# Mutating a nanobody against a YCII-related domain-containing protein

The starting design is a 117-residue nanobody that sits against helices and loops of its target, a YCII-related domain-containing protein. All structures and outcomes here are computed, and none is measured at the bench.

Target sequence: MFVMIYTQGPAWQTVKTVAELPFYREHSKYMRQVFETGQLLMGGPFLDNQGAIAILDVEDEAQARKIVAHDPFVQARVVEPHLHPWHAYFNQYQARTTPSGS

Starting design: EVQLVESGGGLVQPGGSLTLSCAASGFTISNYNMAWYRQAPGKKRELVAFINVEGSTIYMDSVKGRFTISRDNAKNSVYLQMNSLRAEDTAVYYCAASHIDEIDQSWGQGTLVTVSS

The two are predicted to dock like this:
């Protein structure tokens, strides 16, 4: 697995909410597509507006880098991506919502 | 070898105009997002204008309505039209390129723009 930490990039603008950033809608749509394929396990913005995290379930770094490179926020340098190979040594997280249809 | 060469910088009076050019060699820009950045002395490098492969653009707030980024894939070049120049626009301007499948950027050497009376 890989962890991606996003920090503020040179195109990051002072905004009240993340939804006001350039290319937010394209970024949101893209991340939803990655999530629906199972390649994004979890992710979201830091609540202090300093960045975001994504946990990628992919087999190799080349695939992880391609996922990151296609992110509209990365392409426009709204964020700077920091990708690391990662192992979830301590993991007790389960979905906090009841699965649909269970 | 991937290279970006900026040109068109110089000394201009306030209210004047300049056109910056960025010529790419060693690759074709058709699959690259392109940008102009600037760095004033003692300041951090900041995005001025961005254009993706489909022609969508971003501008920093202080240059909206004054600067225009454009690309000409046939000439393998990117331009920054700068109008209504102000003293605060004085900086070294850098061209940057990012392949749509990669996260790394390539940078030019920069061209100096000085806005002074």
């Amino acid at each position: 697995m890989f962890v991606m930490i996003y920090t503020q990039g040179p195109a990051w603008q002072t905004v009240k909410t993340v939804a006001e950033l350039p290319f937010y809608r394209e970024h949101s749509k893209y991340m939803r597509q990655v999530f629906e394929t199972g390649q994004l396990l979890m992710g979201g913005p830091f609540l202090d507006n300093q960045g975001a995290i994504a946990i990628l379930d992919v087999e190799d770094e080349a695939q992880a880098r391609k996922i990151v490179a296609h992110d509209p926020f990365v392409q426009a340098r709204v964020v700077e991506p920091h990708l690391h190979p990662w192992h979830a040594y301590f993991n007790q997280y389960q979905a906090r919502t009841t699965p649909s249809g269970s | 070898e991937v290279q970006l060469v900026e040109s068109g910088g110089g000394l201009v009076q306030p209210g004047g105009s300049l056109t910056l050019s960025c010529a790419a060699s060693g690759f074709t820009i058709s699959n690259y997002n392109m940008a102009w950045y600037r760095q004033a002395p003692g300041k951090k490098r900041e995005l001025v204008a961005f254009i993706n492969v489909e022609g969508s653009t971003i501008y920093m707030d202080s240059v909206k309505g004054r600067f225009t980024i454009s690309r000409d894939n046939a000439k393998n070049s990117v331009y920054l039209q700068m109008n209504s120049l102000r003293a605060e626009d004085t900086a070294v301007y850098y061209c940057a390129a990012s392949h749509i499948d990669e996260i790394d950027q390539s940078w030019g050497q920069g061209t100096l723009v000085t806005v002074s009376s």

Numbering runs sequentially along each chain, without an antibody scheme. The binder's framework residues Tyr37 and Leu47 rest on the target loop around Pro10, and its CDR2 loop covers target Phe23. Its CDR3 loop lies along the target stretch from Arg65 to Pro81.

Each design is made from, and compared with, the best so far, called the parent sequence. Mutations carry forward only when predicted binding improves.

1. Binder Ile58 rests on target Pro22 and Phe23, and binder Ser98 hydrogen-bonds to target Arg77. With p.Ile58Phe and p.Ser98Gln, would the modelled binder hold on more firmly? Prediction: no, less firmly. The model cannot place it reliably. Either larger side chain may crowd its site, but their effects cannot be separated.

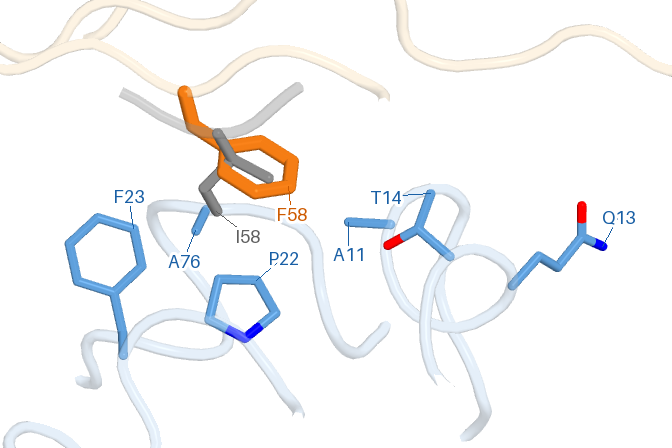
The p.Ile58Phe site near target Pro22 and Phe23, with the old side chain in gray, the new one in orange and target residues in blue. Here and below, any dashes link polar atoms that lie close in one sampled model; the text goes by what most predictions agree on, which may be fewer bonds.

2. Binder Ile103 nestles among target Arg65, Val68, Ala69 and Pro81, its backbone hydrogen-bonded to Arg77. Is p.Ile103Gln, with p.Ile58Val at the contact with target Pro22 and Phe23, bad news for predicted binding? Prediction: yes, very bad news. No dependable pose emerges. A polar amide may suit the largely hydrophobic surroundings of position 103 poorly, though this design alone cannot assign blame.

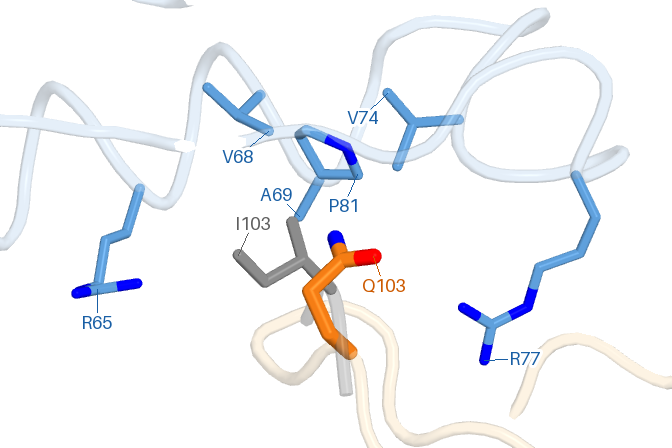
The p.Ile103Gln site among target Arg65, Val68, Ala69 and Pro81.

3. Binder Glu102 only grazes target Ala69. Keep or toss p.Glu102Asp? Prediction: toss; computed binding worsens. Asp102 forms a salt bridge with target Arg65, and binder Phe50 gains contact with target Arg77. However, binder Tyr37, Ser56 and Ile58 let go of target Pro10, Phe23 and Pro22, respectively. The new charge pair may come at the cost of packing elsewhere.

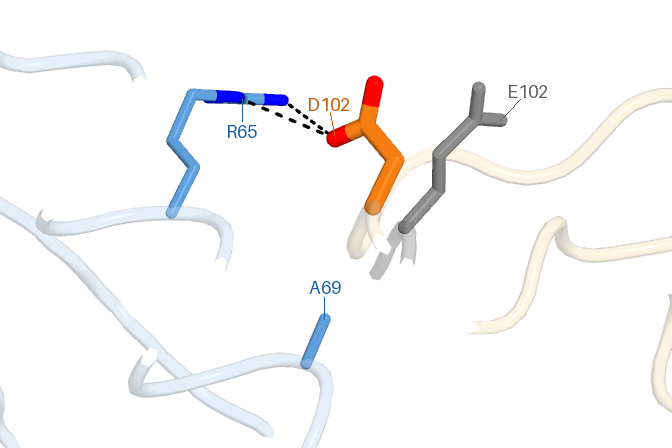
The p.Glu102Asp site with target Arg65 and Ala69.

4. Binder Asp101 hydrogen-bonds to target His70, while binder Ile58 covers target Pro22 and Phe23. Would p.Ile58Tyr and p.Asp101Trp give a firmer modelled hold? Prediction: no, a much weaker one. The binder's placement becomes uncertain. Two bulky rings may be hard to accommodate, and the carboxylate that partners His70 is gone.

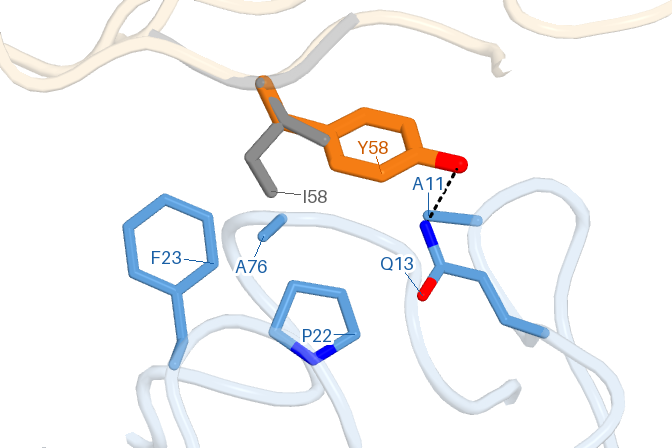
The p.Ile58Tyr site beside target Pro22 and Phe23.

5. Binder Ile100 hydrogen-bonds through its backbone to target Gln75, and binder Gln105 leans on target Arg77. Are p.Ile100Val and p.Gln105Leu bad news for predicted binding? Prediction: no, neither good nor bad. Both interactions survive, plausibly because valine offers the same backbone and leucine a similar bulk to glutamine. Neither mutation carries forward from this design.

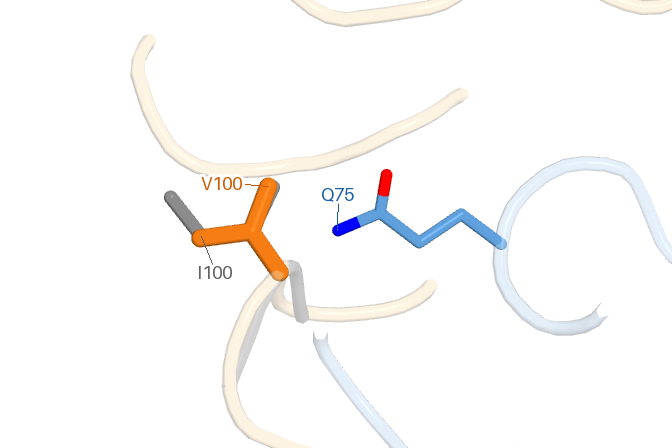
The p.Ile100Val site with target Gln75.

6. Binder Ile58 touches target Pro22 and Phe23, and binder Glu102 brushes target Ala69. Keep or toss p.Ile58Trp with p.Glu102Lys? Prediction: toss; computed binding worsens sharply. The model finds no convincing arrangement. Tryptophan may be too large, or the new positive charge may be unwelcome near target Arg65.

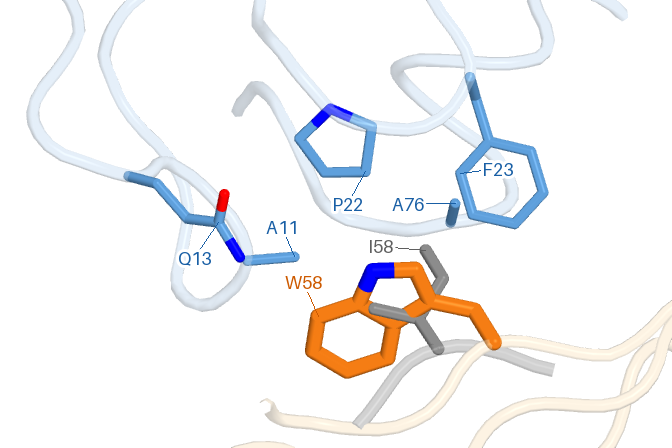
The p.Ile58Trp site near target Pro22, Phe23 and Ala76.

7. Binder Asp101 bonds to target His70, and binder Ile103 contacts target Arg65, Val68, Ala69, Arg77 and Pro81. Would p.Asp101Glu and p.Ile103Leu tighten the modelled grip? Prediction: no, they loosen it. Glu101 merely skims target Ala69 and His70, and Leu103 retains only Val68 and Ala69. Target Arg77 loses its hydrogen bonds to binder Ser98 and the backbone at 103. Length and shape seem to matter here even when chemistry is conserved.

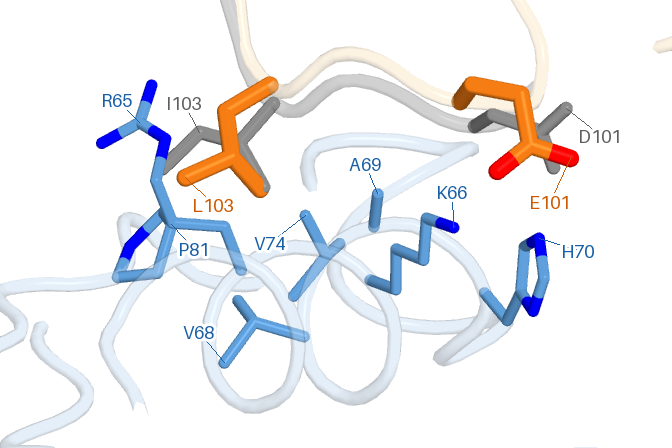
The p.Asp101Glu and p.Ile103Leu sites with target Val68, Ala69 and His70.

8. Binder Asp101 partners target His70, while its neighbour Glu102 hardly reaches target Ala69. Do p.Asp101Trp and p.Glu102Tyr spell trouble for predicted binding? Prediction: yes, serious trouble. There is no trustworthy pose to inspect. Replacing both acids with aromatics probably adds awkward bulk and weakens attraction to a target surface bearing Arg65, Lys66 and Arg77.

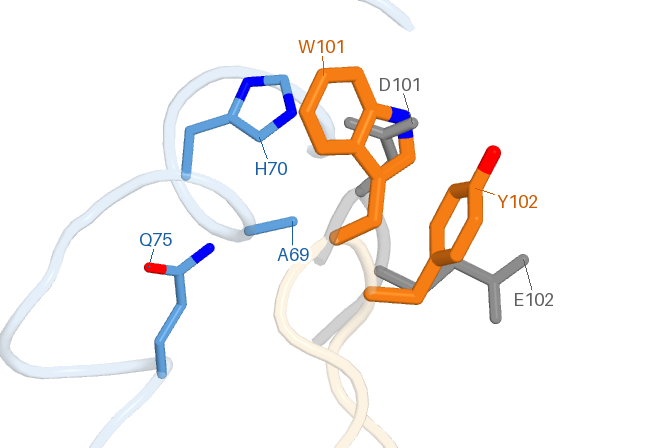
The p.Asp101Trp and p.Glu102Tyr sites with target Ala69, His70 and Gln75.

9. Binder Asn33, in CDR1, lightly touches target Gln75, and binder Ile103 fills the patch around target Val68 and Ala69. Keep or toss p.Asn33Asp with p.Ile103Leu? Prediction: toss; computed binding falls steeply. The complex is too uncertain to interpret. Leu103 also appears in design 7, suggesting a poor fit, but neither design tests it alone.

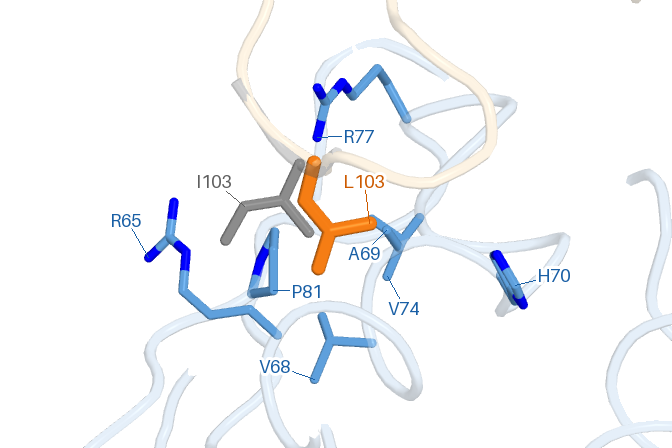
The p.Ile103Leu site, overlaid on the parent pose, near target Val68, Ala69 and Pro81.

10. Binder Asp101 hydrogen-bonds to target His70, and binder Glu102 skims target Ala69. With p.Asp101Leu and p.Glu102Arg, would the modelled binder hold more firmly? Prediction: no, far less firmly. It has no reliable placement. Leucine's side chain cannot hydrogen-bond, and arginine may be repelled by the target's nearby basic residues.

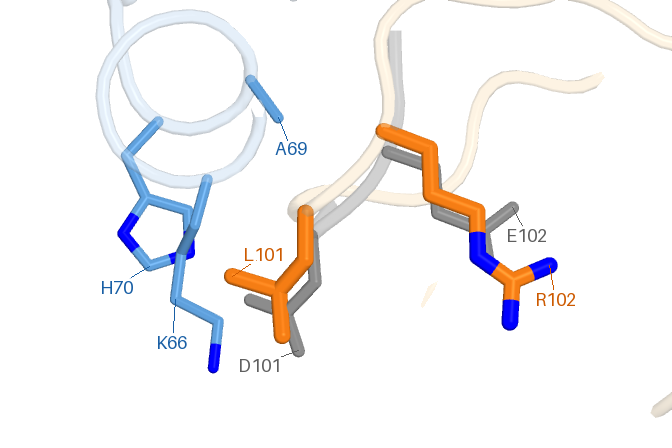
The p.Asp101Leu and p.Glu102Arg sites, overlaid on the parent pose, with target Lys66, Ala69 and His70.

11. Binder Phe50 presses against target Phe23, Gln75 and Ala76, and binder Ser98 bonds to target Arg77. Are p.Phe50Tyr and p.Ser98Tyr bad news for predicted binding? Prediction: yes, very bad. The model settles on no clear pose. There may be too little room for a hydroxyl at 50, a ring at 98, or both.

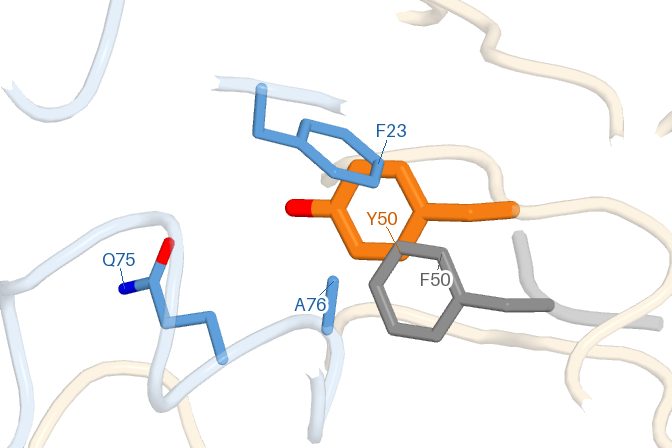
The p.Phe50Tyr site with target Phe23, Gln75 and Ala76.

12. Binder Ile58 lies on target Pro22 and Phe23. Keep or toss p.Ile58Val on its own? Prediction: either; computed binding is about the same, and the parent sequence stays. Valine reaches the same partners despite being a carbon smaller. This points to p.Ile103Gln as the likely source of the damage in design 2.

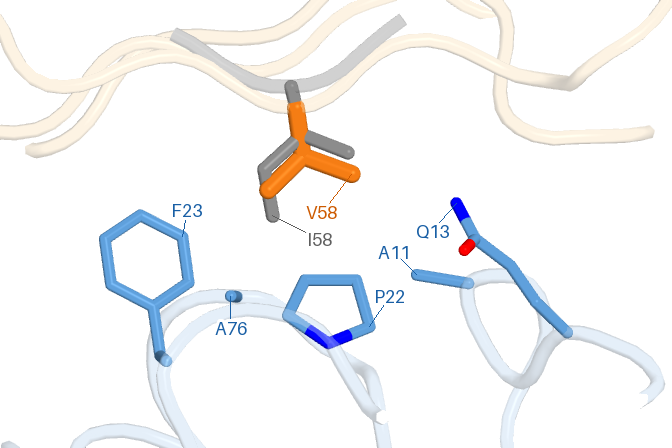
The p.Ile58Val site beside target Pro22 and Phe23.

13. Binder Gln105 rests against target Arg77. Would p.Gln105Gly strengthen the modelled hold? Prediction: no, it weakens it greatly. No credible pose remains. Glycine removes the side chain and may make CDR3 floppier. Since leucine is tolerated in design 5, bulk seems to matter more here than the amide.

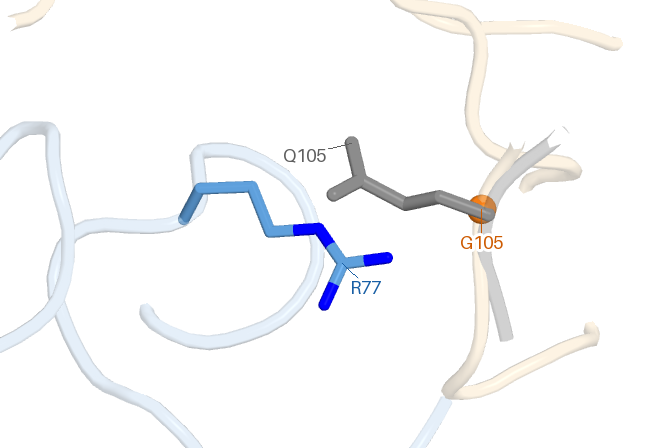
The p.Gln105Gly site with target Arg77.

14. Binder Tyr59 makes only glancing contact with target Gln13. Is p.Tyr59Trp bad news for predicted binding? Prediction: no, nor is it good news, so the parent sequence stands. Tryptophan touches Gln13 just as lightly, suggesting that this position is peripheral.

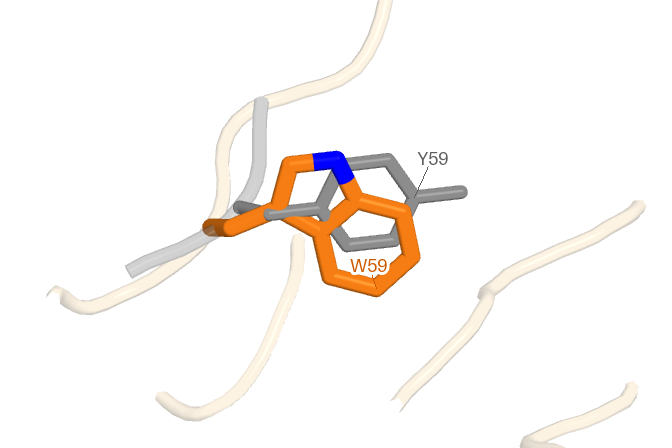
The p.Tyr59Trp site, with no target residue close enough to draw.

15. Binder Asn33 grazes target Gln75, and binder Phe50 spans target Phe23, Gln75 and Ala76. Keep or toss p.Asn33His with p.Phe50Met? Prediction: toss; computed binding worsens. The new contacts cannot be read with confidence. Flexible methionine may be a poor substitute for a flat ring, though the histidine could also contribute.

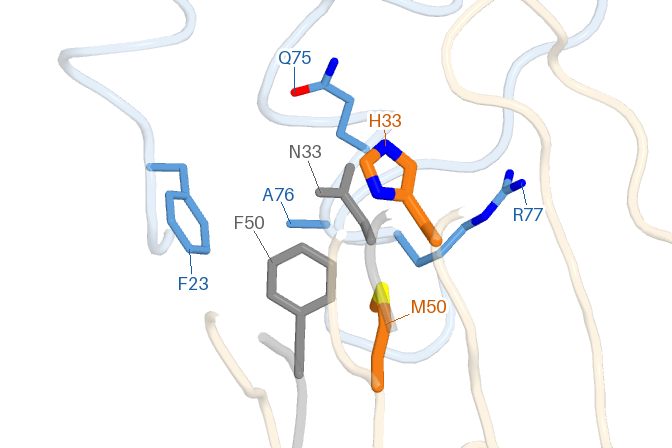
The p.Asn33His and p.Phe50Met sites with target Phe23, Gln75, Ala76 and Arg77.

16. Binder Ile58 sits against target Pro22 and Phe23. With p.Ile58Leu, would the modelled binder hold on more firmly? Prediction: yes, more firmly, and this becomes the parent sequence. Leucine touches the same residues, so the contacts alone do not explain the gain. Branching farther from the backbone may let it fit the two rings more snugly.

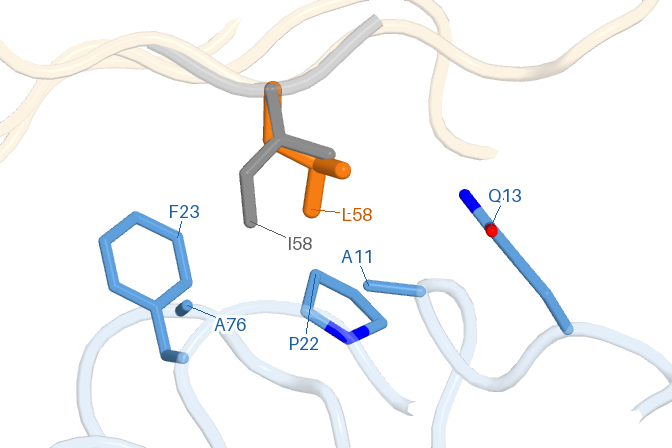
The p.Ile58Leu site beside target Pro22 and Phe23.

17. Binder Leu58 now covers target Pro22 and Phe23, and binder Gln105 meets target Arg77. Are p.Leu58Lys and p.Gln105Tyr bad news for predicted binding? Prediction: yes, very bad news. The binder's position is no longer well defined. Lysine brings a charge to a hydrophobic patch and tyrosine may crowd Arg77; either could be responsible.

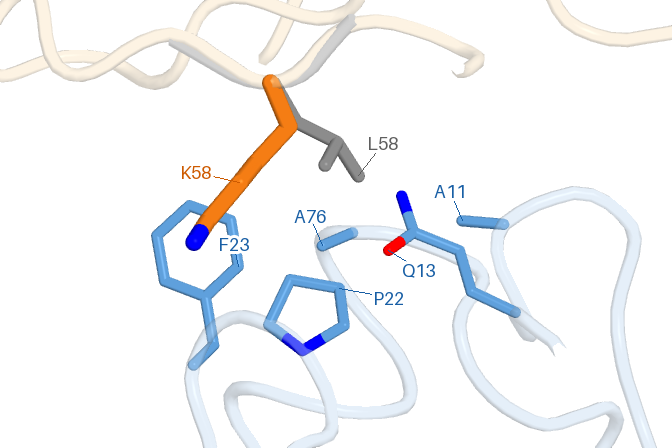
The p.Leu58Lys site, overlaid on the parent pose, near target Pro22 and Phe23.

18. Binder Ile29 has no consistent target contact, and binder Ser56 touches target Phe23. Keep or toss p.Ile29Phe with p.Ser56Lys? Prediction: keep; computed binding improves, and both join the parent sequence. Lys56 maintains the Phe23 contact and adds a salt bridge to target Glu26, while Phe29 still has no regular partner. The bridge is a plausible explanation, but an indirect effect of Phe29 cannot be excluded.

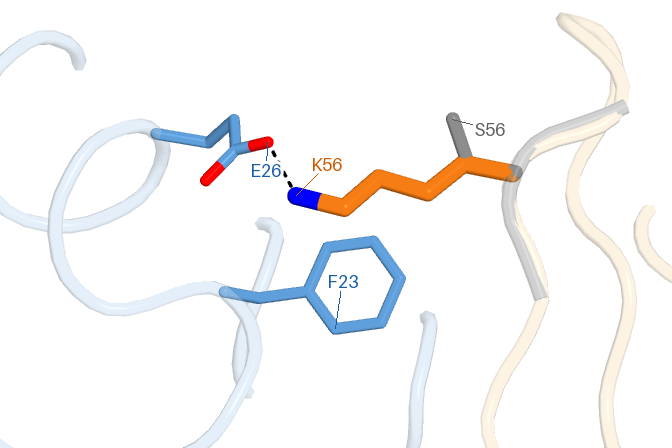
The p.Ser56Lys site with target Phe23 and Glu26.

19. In the current parent sequence, the backbone of binder Ile100 bonds to target Gln75, and binder Asp104 only brushes target Arg65 and Arg77. Would p.Ile100Val and p.Asp104Glu give a firmer modelled hold? Prediction: yes, firmer, and both carry forward. Glu104 forms a salt bridge with Arg65, as Asp104 does in the starting design. Val100 loses the backbone bond and just skims target Ala69, His70 and Gln75, while binder Leu58 gives up a contact with target Ala11. Glutamate's longer reach may outweigh these losses, although it is not tested alone.

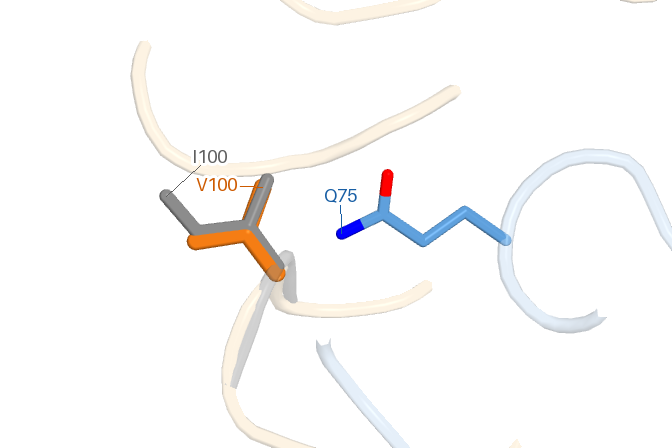
The p.Ile100Val site beside target Gln75.

Design 19 is the best overall, carrying p.Ile29Phe, p.Ser56Lys, p.Ile58Leu, p.Ile100Val and p.Asp104Glu. It is predicted to bind far better than the starting design, with moderate confidence in the modelled interface.

Final design: EVQLVESGGGLVQPGGSLTLSCAASGFTFSNYNMAWYRQAPGKKRELVAFINVEGKTLYMDSVKGRFTISRDNAKNSVYLQMNSLRAEDTAVYYCAASHVDEIEQSWGQGTLVTVSS

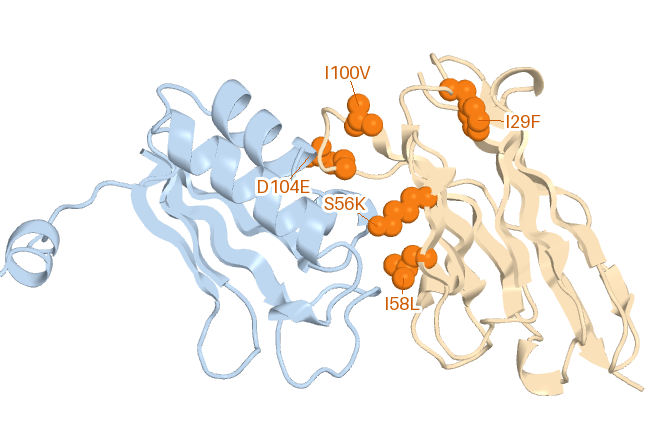
The final complex, with the target in pale blue, the binder in pale orange and side chains that differ from the start as orange spheres.

What does this target want from a binder? Around target Pro22 and Phe23, the predictions favor hydrophobic packing from binder Phe50 and a medium-sized aliphatic residue at 58, where leucine beats isoleucine and valine roughly matches isoleucine. Alongside, the best design has Lys56 reaching target Glu26, while its framework residues Tyr37, Leu47 and Met60 cover the target's Pro10 and Ala11 loop.

In CDR3, the predictions favor keeping Asp101 for target His70, Ile103 for the patch around target Val68 and Ala69, and small, polar Ser98 for target Arg77. They also favor a medium-sized side chain at 105 to rest on that arginine, and glutamates at 102 and 104, the latter paired with target Arg65. Binder positions 59 and 100 tolerate the similar residues tried.

The predictions argue directly against glycine at 105 and aspartate at 102. With less certainty, since the mutations come in pairs, they discourage aromatics or lysine at 58, larger residues at 98, positive charge at 102, and replacing Phe50, Asp101 or Ile103, even with close chemical relatives.